The starting design was a 67-residue minibinder modeled against a DUF302 domain-containing protein from Actinomycetes.

Target sequence: MDFTLEATVAEPYEQTLARVRAGLADAGFGVLTEIDLSATLRAKLGVETPPQVILGACRPQLAHRAVQADPRVAALLPCNVVVRSAGESATAVTVMDPDVLTSLSDRPGLSEVVADARTRLTGLLADLTEAEAGHAPRS

Starting binder sequence: NLLPEARRRRIIAELSRNIEIFRKVFPEEKLRYFRRKLEGARSPEEFREFRKEYLKEIDEEVEKAEQ

Modelled complex:
């Protein structure tokens, strides 16, 4: 199965990252964790990679409901949003597809949580690639 | 700006599946409203406004269920 939602944005990395942070906030997600992956790989392995960050996005209302429905899904939270430079004027944004949770668990109540989260995240990705909407927050 | 028809139909299909997940949460009249509004959306802004309204209604139903 495909486990991600993806968009490529025709913008530099830092600009896209700022829009992703604003879009997550607008969608009702906070960022609970942040891993500067490119810096970590450089520090640990001595390899140079394009700028890349992993944001652990969480909407507590949804996370609480998901764990109530099936405590095991906590192992797959928070929802990771990956922002990676794809060139000087291009940035890739990859989000864990919440449908993964319902592909792995059949507990009642989880489908609604997943559908809610997926609507918010697909809307965020749509806003990023439809860049001239003029409504994206500025940082 | 209007979306290309293929892209528009893909978005409608995804959101329609989402609405059907909530079919037992909303009154039938509200489901018909959402389905009609979704089918009529053509621009990115119209889909953005649909998502905003739809998510607000979900939030209200969740709040009621917690009482």
């Amino acid at each position: 199965m495909d486990f991600t939602l993806e968009a490529t944005v025709a913008e530099p990395y830092e600009q896209t990252l700022a829009r992703v942070r604003a879009g997550l906030a607008d969608a009702g997600f906070g960022v609970l964790t942040e891993i500067d992956l490119s810096a970590t790989l450089r520090a640990k392995l001595g390899v140079e990679t394009p700028p890349q960050v992993i944001l652990g996005a969480c909407r507590p209302q949804l996370a609480h409901r998901a764990v109530q429905a099936d405590p095991r899904v906590a192992a797959l939270l928070p929802c990771n949003v990956v922002v990676r430079s794809a060139g000087e004027s291009a940035t890739a944004v990859t989000v864990m597809d919440p449908d993964v949770l319902t592909s792995l668990s059949d507990r009642p109540g989880l489908s609604e949580v997943v559908a809610d989260a997926r609507t918010r995240l697909t809307g965020l990705l749509a806003d990023l690639t439809e860049a001239e909407a003029g409504h994206a927050p500025r940082s | 700006n209007l979306l290309p028809e293929a892209r528009r139909r893909r978005i409608i299909a995804e959101l329609s599946r989402n609405i059907e997940i909530f079919r037992k949460v909303f009154p039938e009249e509200k489901l018909r409203y959402f389905r009609r509004k979704l089918e009529g959306a053509r621009s990115p802004e119209e889909f953005r406004e649909f998502r905003k309204e739809y998510l607000k209604e979900i939030d209200e139903e969740v709040e009621k269920a917690e009482q």

The binder rested its first and third helices against a mostly helical target surface. On helix 1, I21 and F22 lay against the target's E112 and A115, N18 hydrogen-bonded to the target's T119 and A115 backbone, and R7 and E14 formed salt bridges with the target's E130 and R118. Helix 3 contributed P44, R48, R51, L55, D59 and V62. All structures and binding changes described here were computed by prediction, not measured. Each round introduced mutations into the running best, initially the starting design, and was compared with it.

With E49A and V62R in place in round 1, the binder was predicted to outbind the starting design, and it became the running best. Position 49 had no stable target contact before or after. At position 62, arginine retained valine's packing against the target's R65, despite their like charges, and added a salt bridge to the target's E112. That bridge may have helped, but the two mutations were not tested separately.

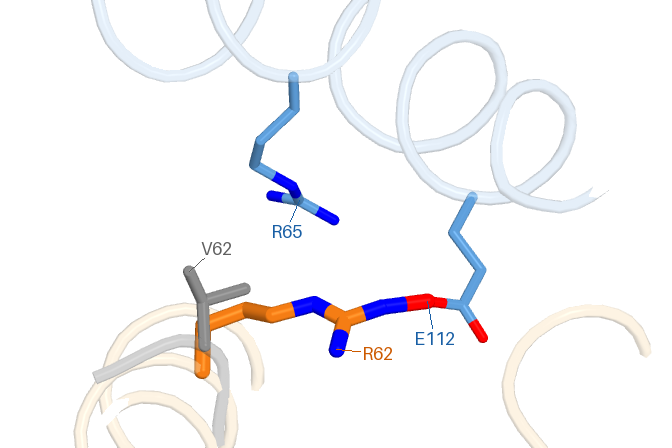
V62R near the target's R65 and E112, with the old side chain gray, the new one orange and target residues blue. Here and below, any dashes link polar atoms that lie close in one sampled model; the text follows the consensus of the predictions, so the two can differ.

Had the binder taken on L15H, from round 2, the predicted result would have been a large loss of binding. L15, on helix 1, only grazed the target's T119, yet the histidine variant could not be placed reliably on the target. So slight a contact did not explain the loss; the leucine may instead have supported the binder's own helix packing.

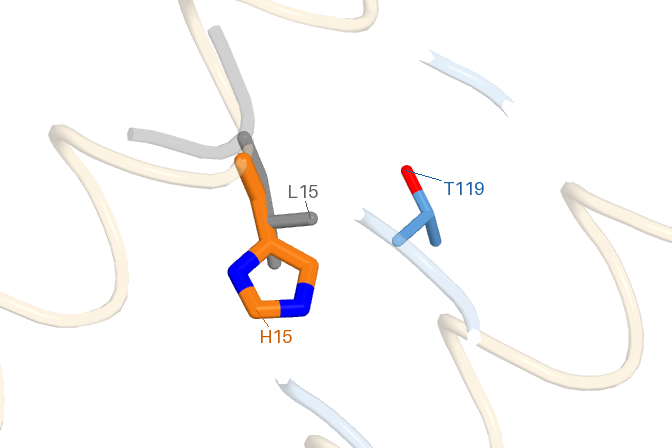
L15H beside the target's T119.

Round 3 modeled R48H and D59Y, which together appeared to impair binding severely. On helix 3, R48 had packed against and formed a salt bridge with the target's D127, while D59 had paired with the target's R59 and R120. The variant had no dependable bound structure. Losing charge pairs at both ends of the helix was a plausible cause, though neither mutation could be singled out.

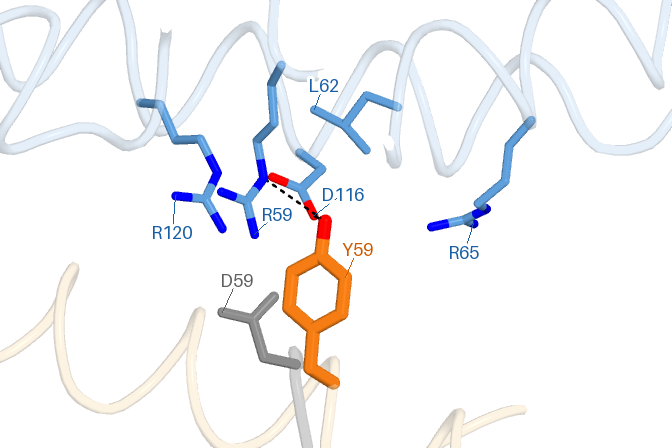
D59Y among the target's R59, L62, R65, D116 and R120.

In round 4, F22M made predicted binding stronger and was carried forward. Methionine lay against the target's E112 and A115, as phenylalanine had, and its flexible chain may have fitted this helical surface more easily than a rigid ring. The gain came even though the binder's R62 lost its salt bridge to the target's E112.

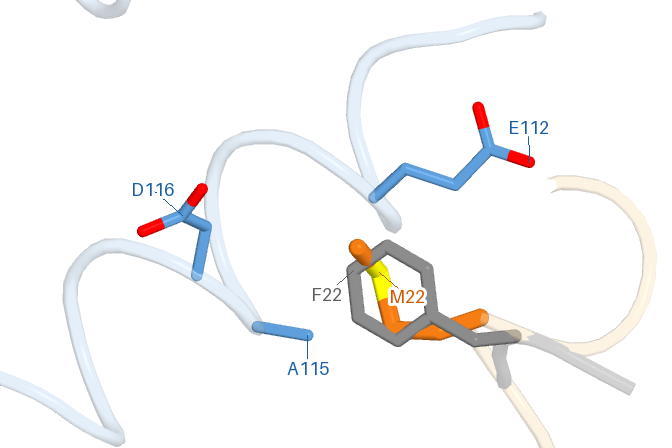
F22M with the target's E112, A115 and D116.

The R51N variant of round 5 was predicted to bind far less tightly than the running best. R51, on helix 3, had stretched across the target's T119 and G123, and with asparagine no trustworthy binding arrangement emerged. Glycine leaves open space on a helix surface, which the long arginine chain could probably fill and the short asparagine could not.

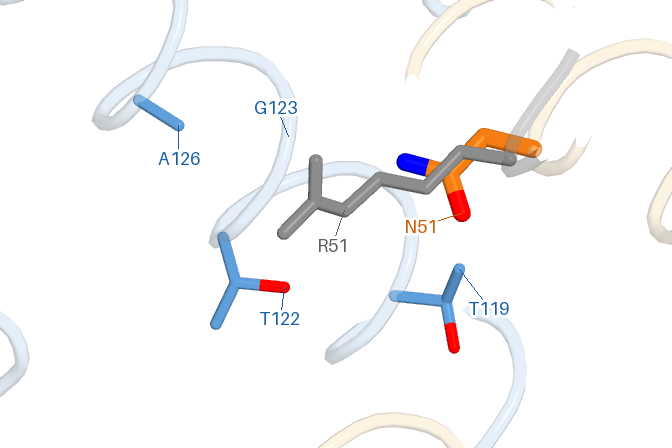
R51N with the target's T119, T122, G123 and A126.

According to the prediction, the round 6 variant carrying E14Q and E66K bound far worse than the running best. The binder's E14 and E66 had formed salt bridges with the target's R118 and R65, respectively, and neither replacement held a stable contact. A new hydrogen bond from the binder's R7 to the target's T129 did not compensate. The loss suggested that at least one of the two charge pairs mattered.

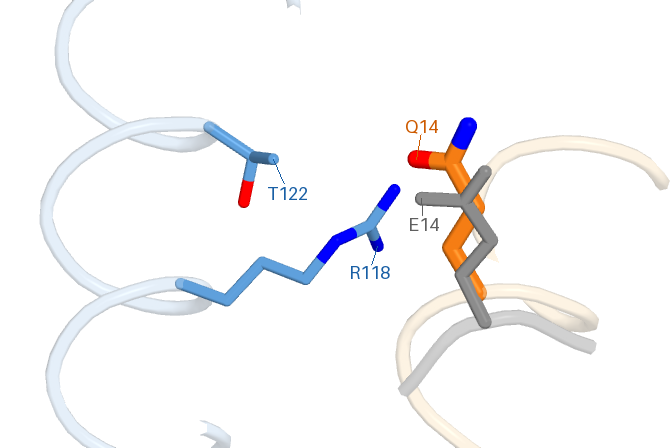
E14Q near the target's R118 and T122.

With M22P and P44I in place in round 7, the modeled binder fell far short of the running best. M22 had covered the target's E112 and A115, and P44 had rested on the target's E130, but the variant's position on the target was uncertain. Proline lacks a backbone NH and could have distorted helix 1, although the isoleucine may also have contributed.

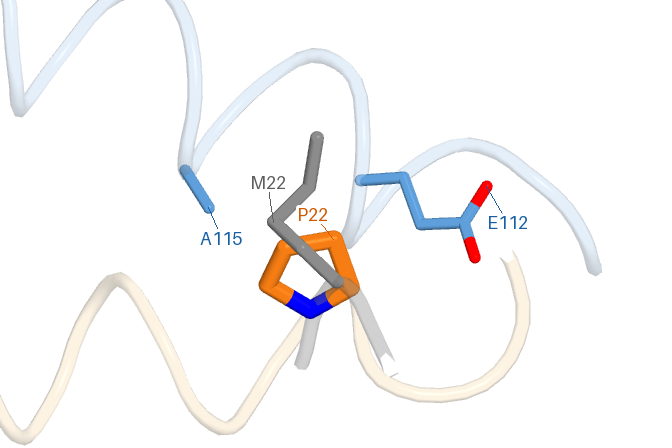
M22P beside the target's E112 and A115.

Adopting N18S in round 8 gave a predicted improvement in binding, and the variant became the running best. Serine kept the hydrogen bond to the target's T119 but gave up asparagine's packing and backbone hydrogen bond at the target's A115. Elsewhere, the binder's Y54 came to rest on the target's T119, and its R7 lost the salt bridge to the target's E130. The smaller side chain may have let the helices settle more favorably around the threonine.

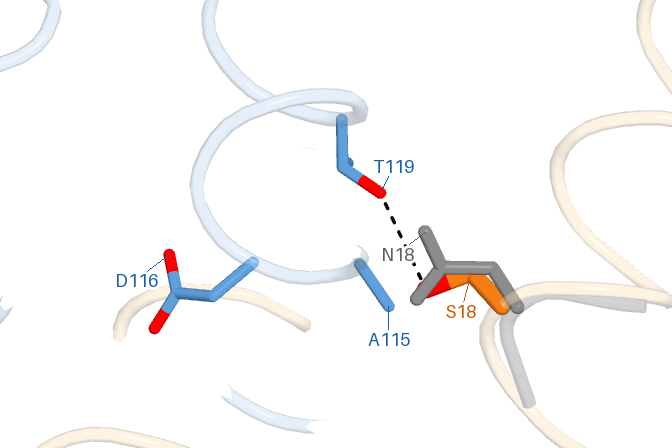
N18S with the target's A115, D116 and T119.

Round 9 modeled S18E, which appeared to weaken binding. Glutamate preserved the hydrogen bond to the target's T119, packed against the target's A115, R118 and T119, and formed a salt bridge with that arginine. The binder's R48 and R62 also regained contacts with the target's D127 and E112, respectively. The added contacts did not account for the decline, but serine's advantage over both asparagine and glutamate suggested that this site favored a small residue.

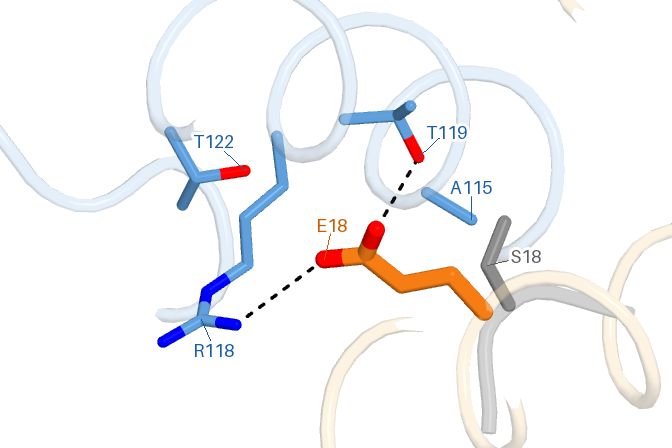
S18E with the target's A115, R118, T119 and T122.

In round 10, E14F made predicted binding much weaker. Phenylalanine lay against the target's R118, T119 and T122 but could not reproduce glutamate's salt bridge to the arginine. The binder's R51 gained a bridge to the target's D127, without rescuing the variant. Consistent with round 6, the result suggested that position 14 needed negative charge more than additional packing.

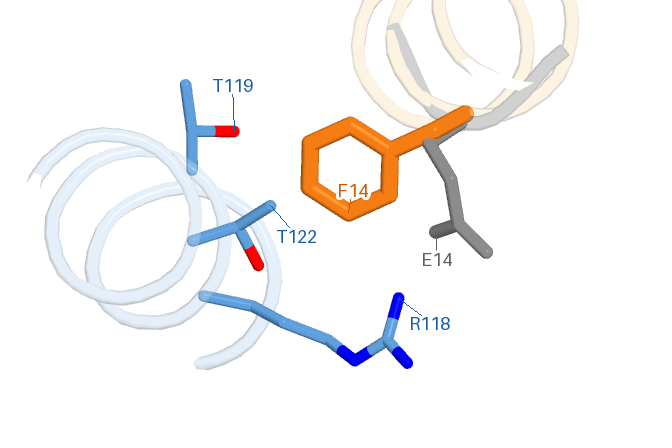
E14F against the target's R118, T119 and T122.

The round 11 variant, with L15Q and P44V, was computed to bind less tightly than the running best. Glutamine only brushed the target's T119 and T122, and valine took over proline's contact with the target's E130. The binder's R7 and R51 gained salt bridges to the target's E130 and D127, so the contacts offered no clear explanation. A polar residue at position 15 may again have disturbed the binder, but its effect could not be separated from that of P44V.

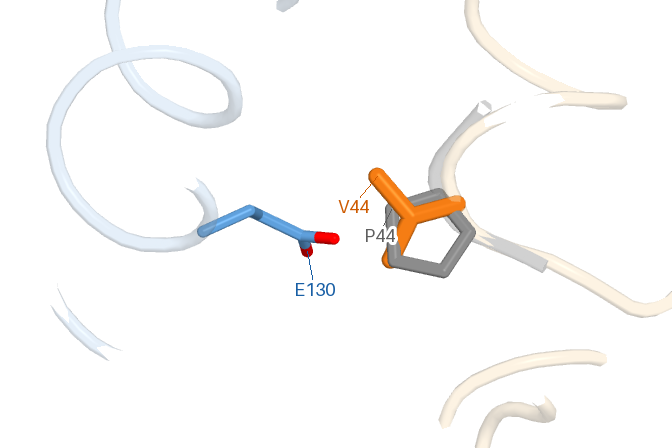
P44V beside the target's E130.

According to the prediction, the P44Y and L55Q variant of round 12 bound worse than the running best. Tyrosine packed against the target's D127 and E130 and hydrogen-bonded to the former. Glutamine retained leucine's contact with the target's R120 but lost that with the target's T119. New contacts also formed from the binder's R7, K52 and I58 to the target's E130, D26 and D116, respectively. Reduced nonpolar coverage of the threonine may have outweighed these additions, or the proline may have been important in itself.

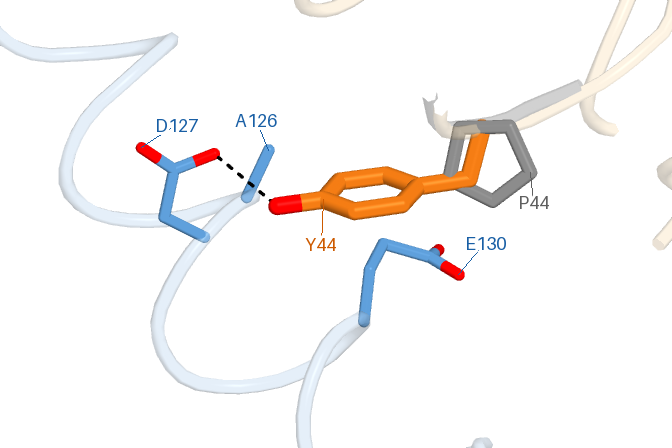
P44Y with the target's A126, D127 and E130.

With R62H in place in round 13, the binder was predicted to roughly match the running best, and arginine was retained. Histidine still packed against the target's R65 and replaced the like-charge pairing with a hydrogen bond, while the binder's R7 recovered its bridge to the target's E130. This position near the end of helix 3 therefore seemed to tolerate different chemistries.

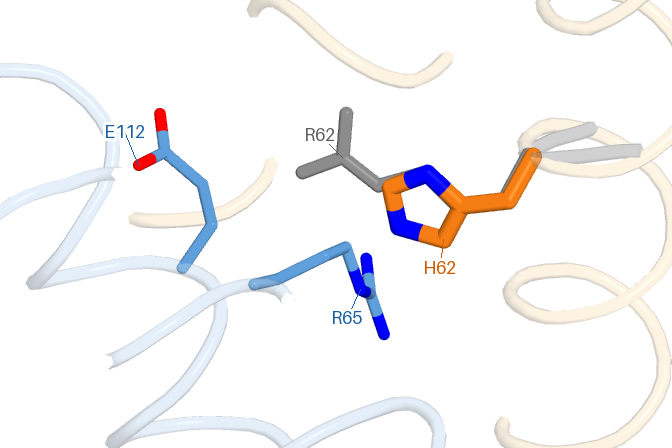
R62H near the target's R65 and E112.

Had the binder taken on R17Y and I21N, from round 14, the expected result would have been a loss of binding. R17, on helix 1, had formed a salt bridge with the target's D99, which tyrosine scarcely reached. I21 had covered the target's S111, E112 and A115, whereas asparagine packed only against the alanine and hydrogen-bonded to the serine. Either the lost charge pair or the reduced nonpolar contact could have been responsible.

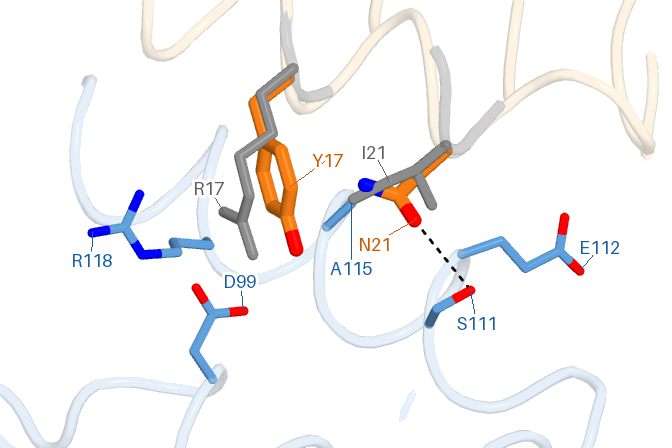
I21N and R17Y with the target's D99, S111, E112, A115 and R118.

Round 15 modeled R17F, which appeared to impair binding. Phenylalanine made no lasting target contact, so the salt bridge to the target's D99 disappeared. The binder's E14 also lost its bridge to the target's R118, although its R48 gained packing against the target's D127. Arginine at position 17 thus seemed to support a small charge network, worth more than any repulsion from the target's nearby R118.

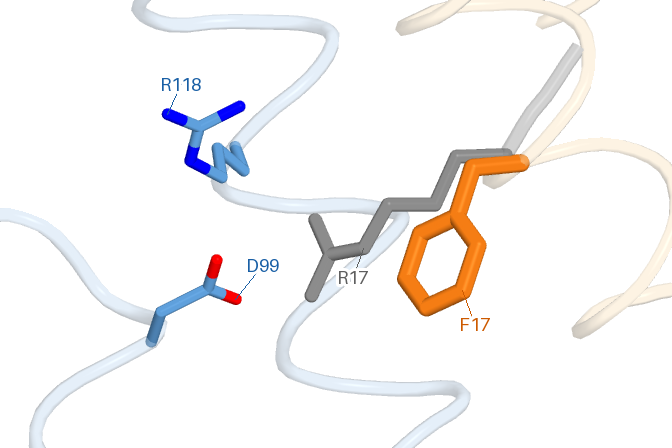
R17F near the target's D99 and R118.

In round 16, Y54S and L55H together made predicted binding much weaker. Both original residues had packed against the target's T119, with L55 also contacting the target's R120, and the variant yielded no credible bound arrangement. Shortening one side chain and making the other polar probably dismantled this patch on helix 3, although their individual shares were unknown.

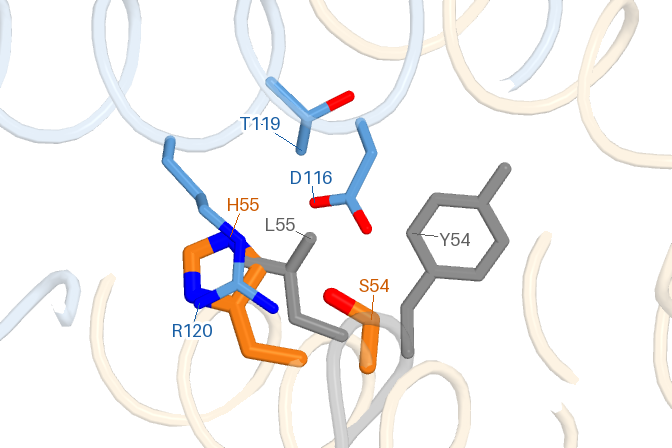
L55H and Y54S with the target's D116, T119 and R120.

The best design overall was the one from round 8, combining N18S, F22M, E49A and V62R. It was predicted to bind far better than the starting design, with a confidently modeled interface.

Final binder sequence: NLLPEARRRRIIAELSRSIEIMRKVFPEEKLRYFRRKLEGARSPEEFRAFRKEYLKEIDEEREKAEQ

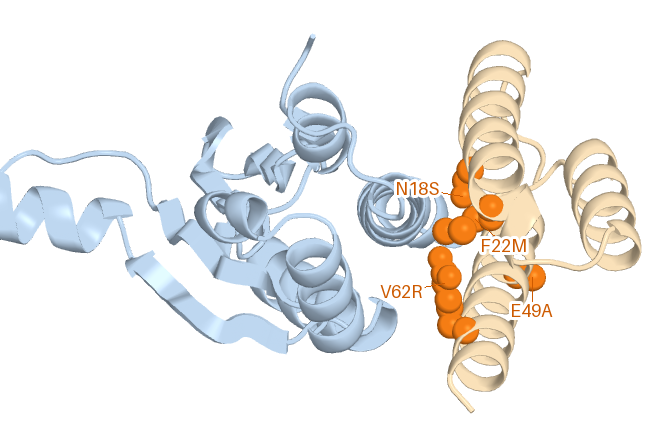
The whole final complex, with the target pale blue, the binder pale orange and side chains that differ from the start as orange spheres.

Overall, the predictions favored a binder that covered the target's surface from S111 to G123 with well-fitting side chains. This meant a small hydrogen-bonding serine at binder position 18, methionine at 22 against the target's E112, A115 and D116, and a long arginine at 51 over the target's G123. Nonpolar packing from the binder's I21, Y54 and L55 also appeared useful, as did P44, though these were changed only in paired mutations.

Around that core, the predictions favored complementary charges: the binder's E14 opposite the target's R118, and its R17 opposite the target's D99. Paired mutations gave less direct support for the binder's R48 facing the target's D127, and its D59 facing the target's R59 and R120. Binder position 62 accepted arginine or histidine. The models disfavored aromatic replacements for the charge-paired residues, polar replacements for the binder's L15 and a larger residue at position 18, and additional contacts alone were no reliable sign of better predicted binding.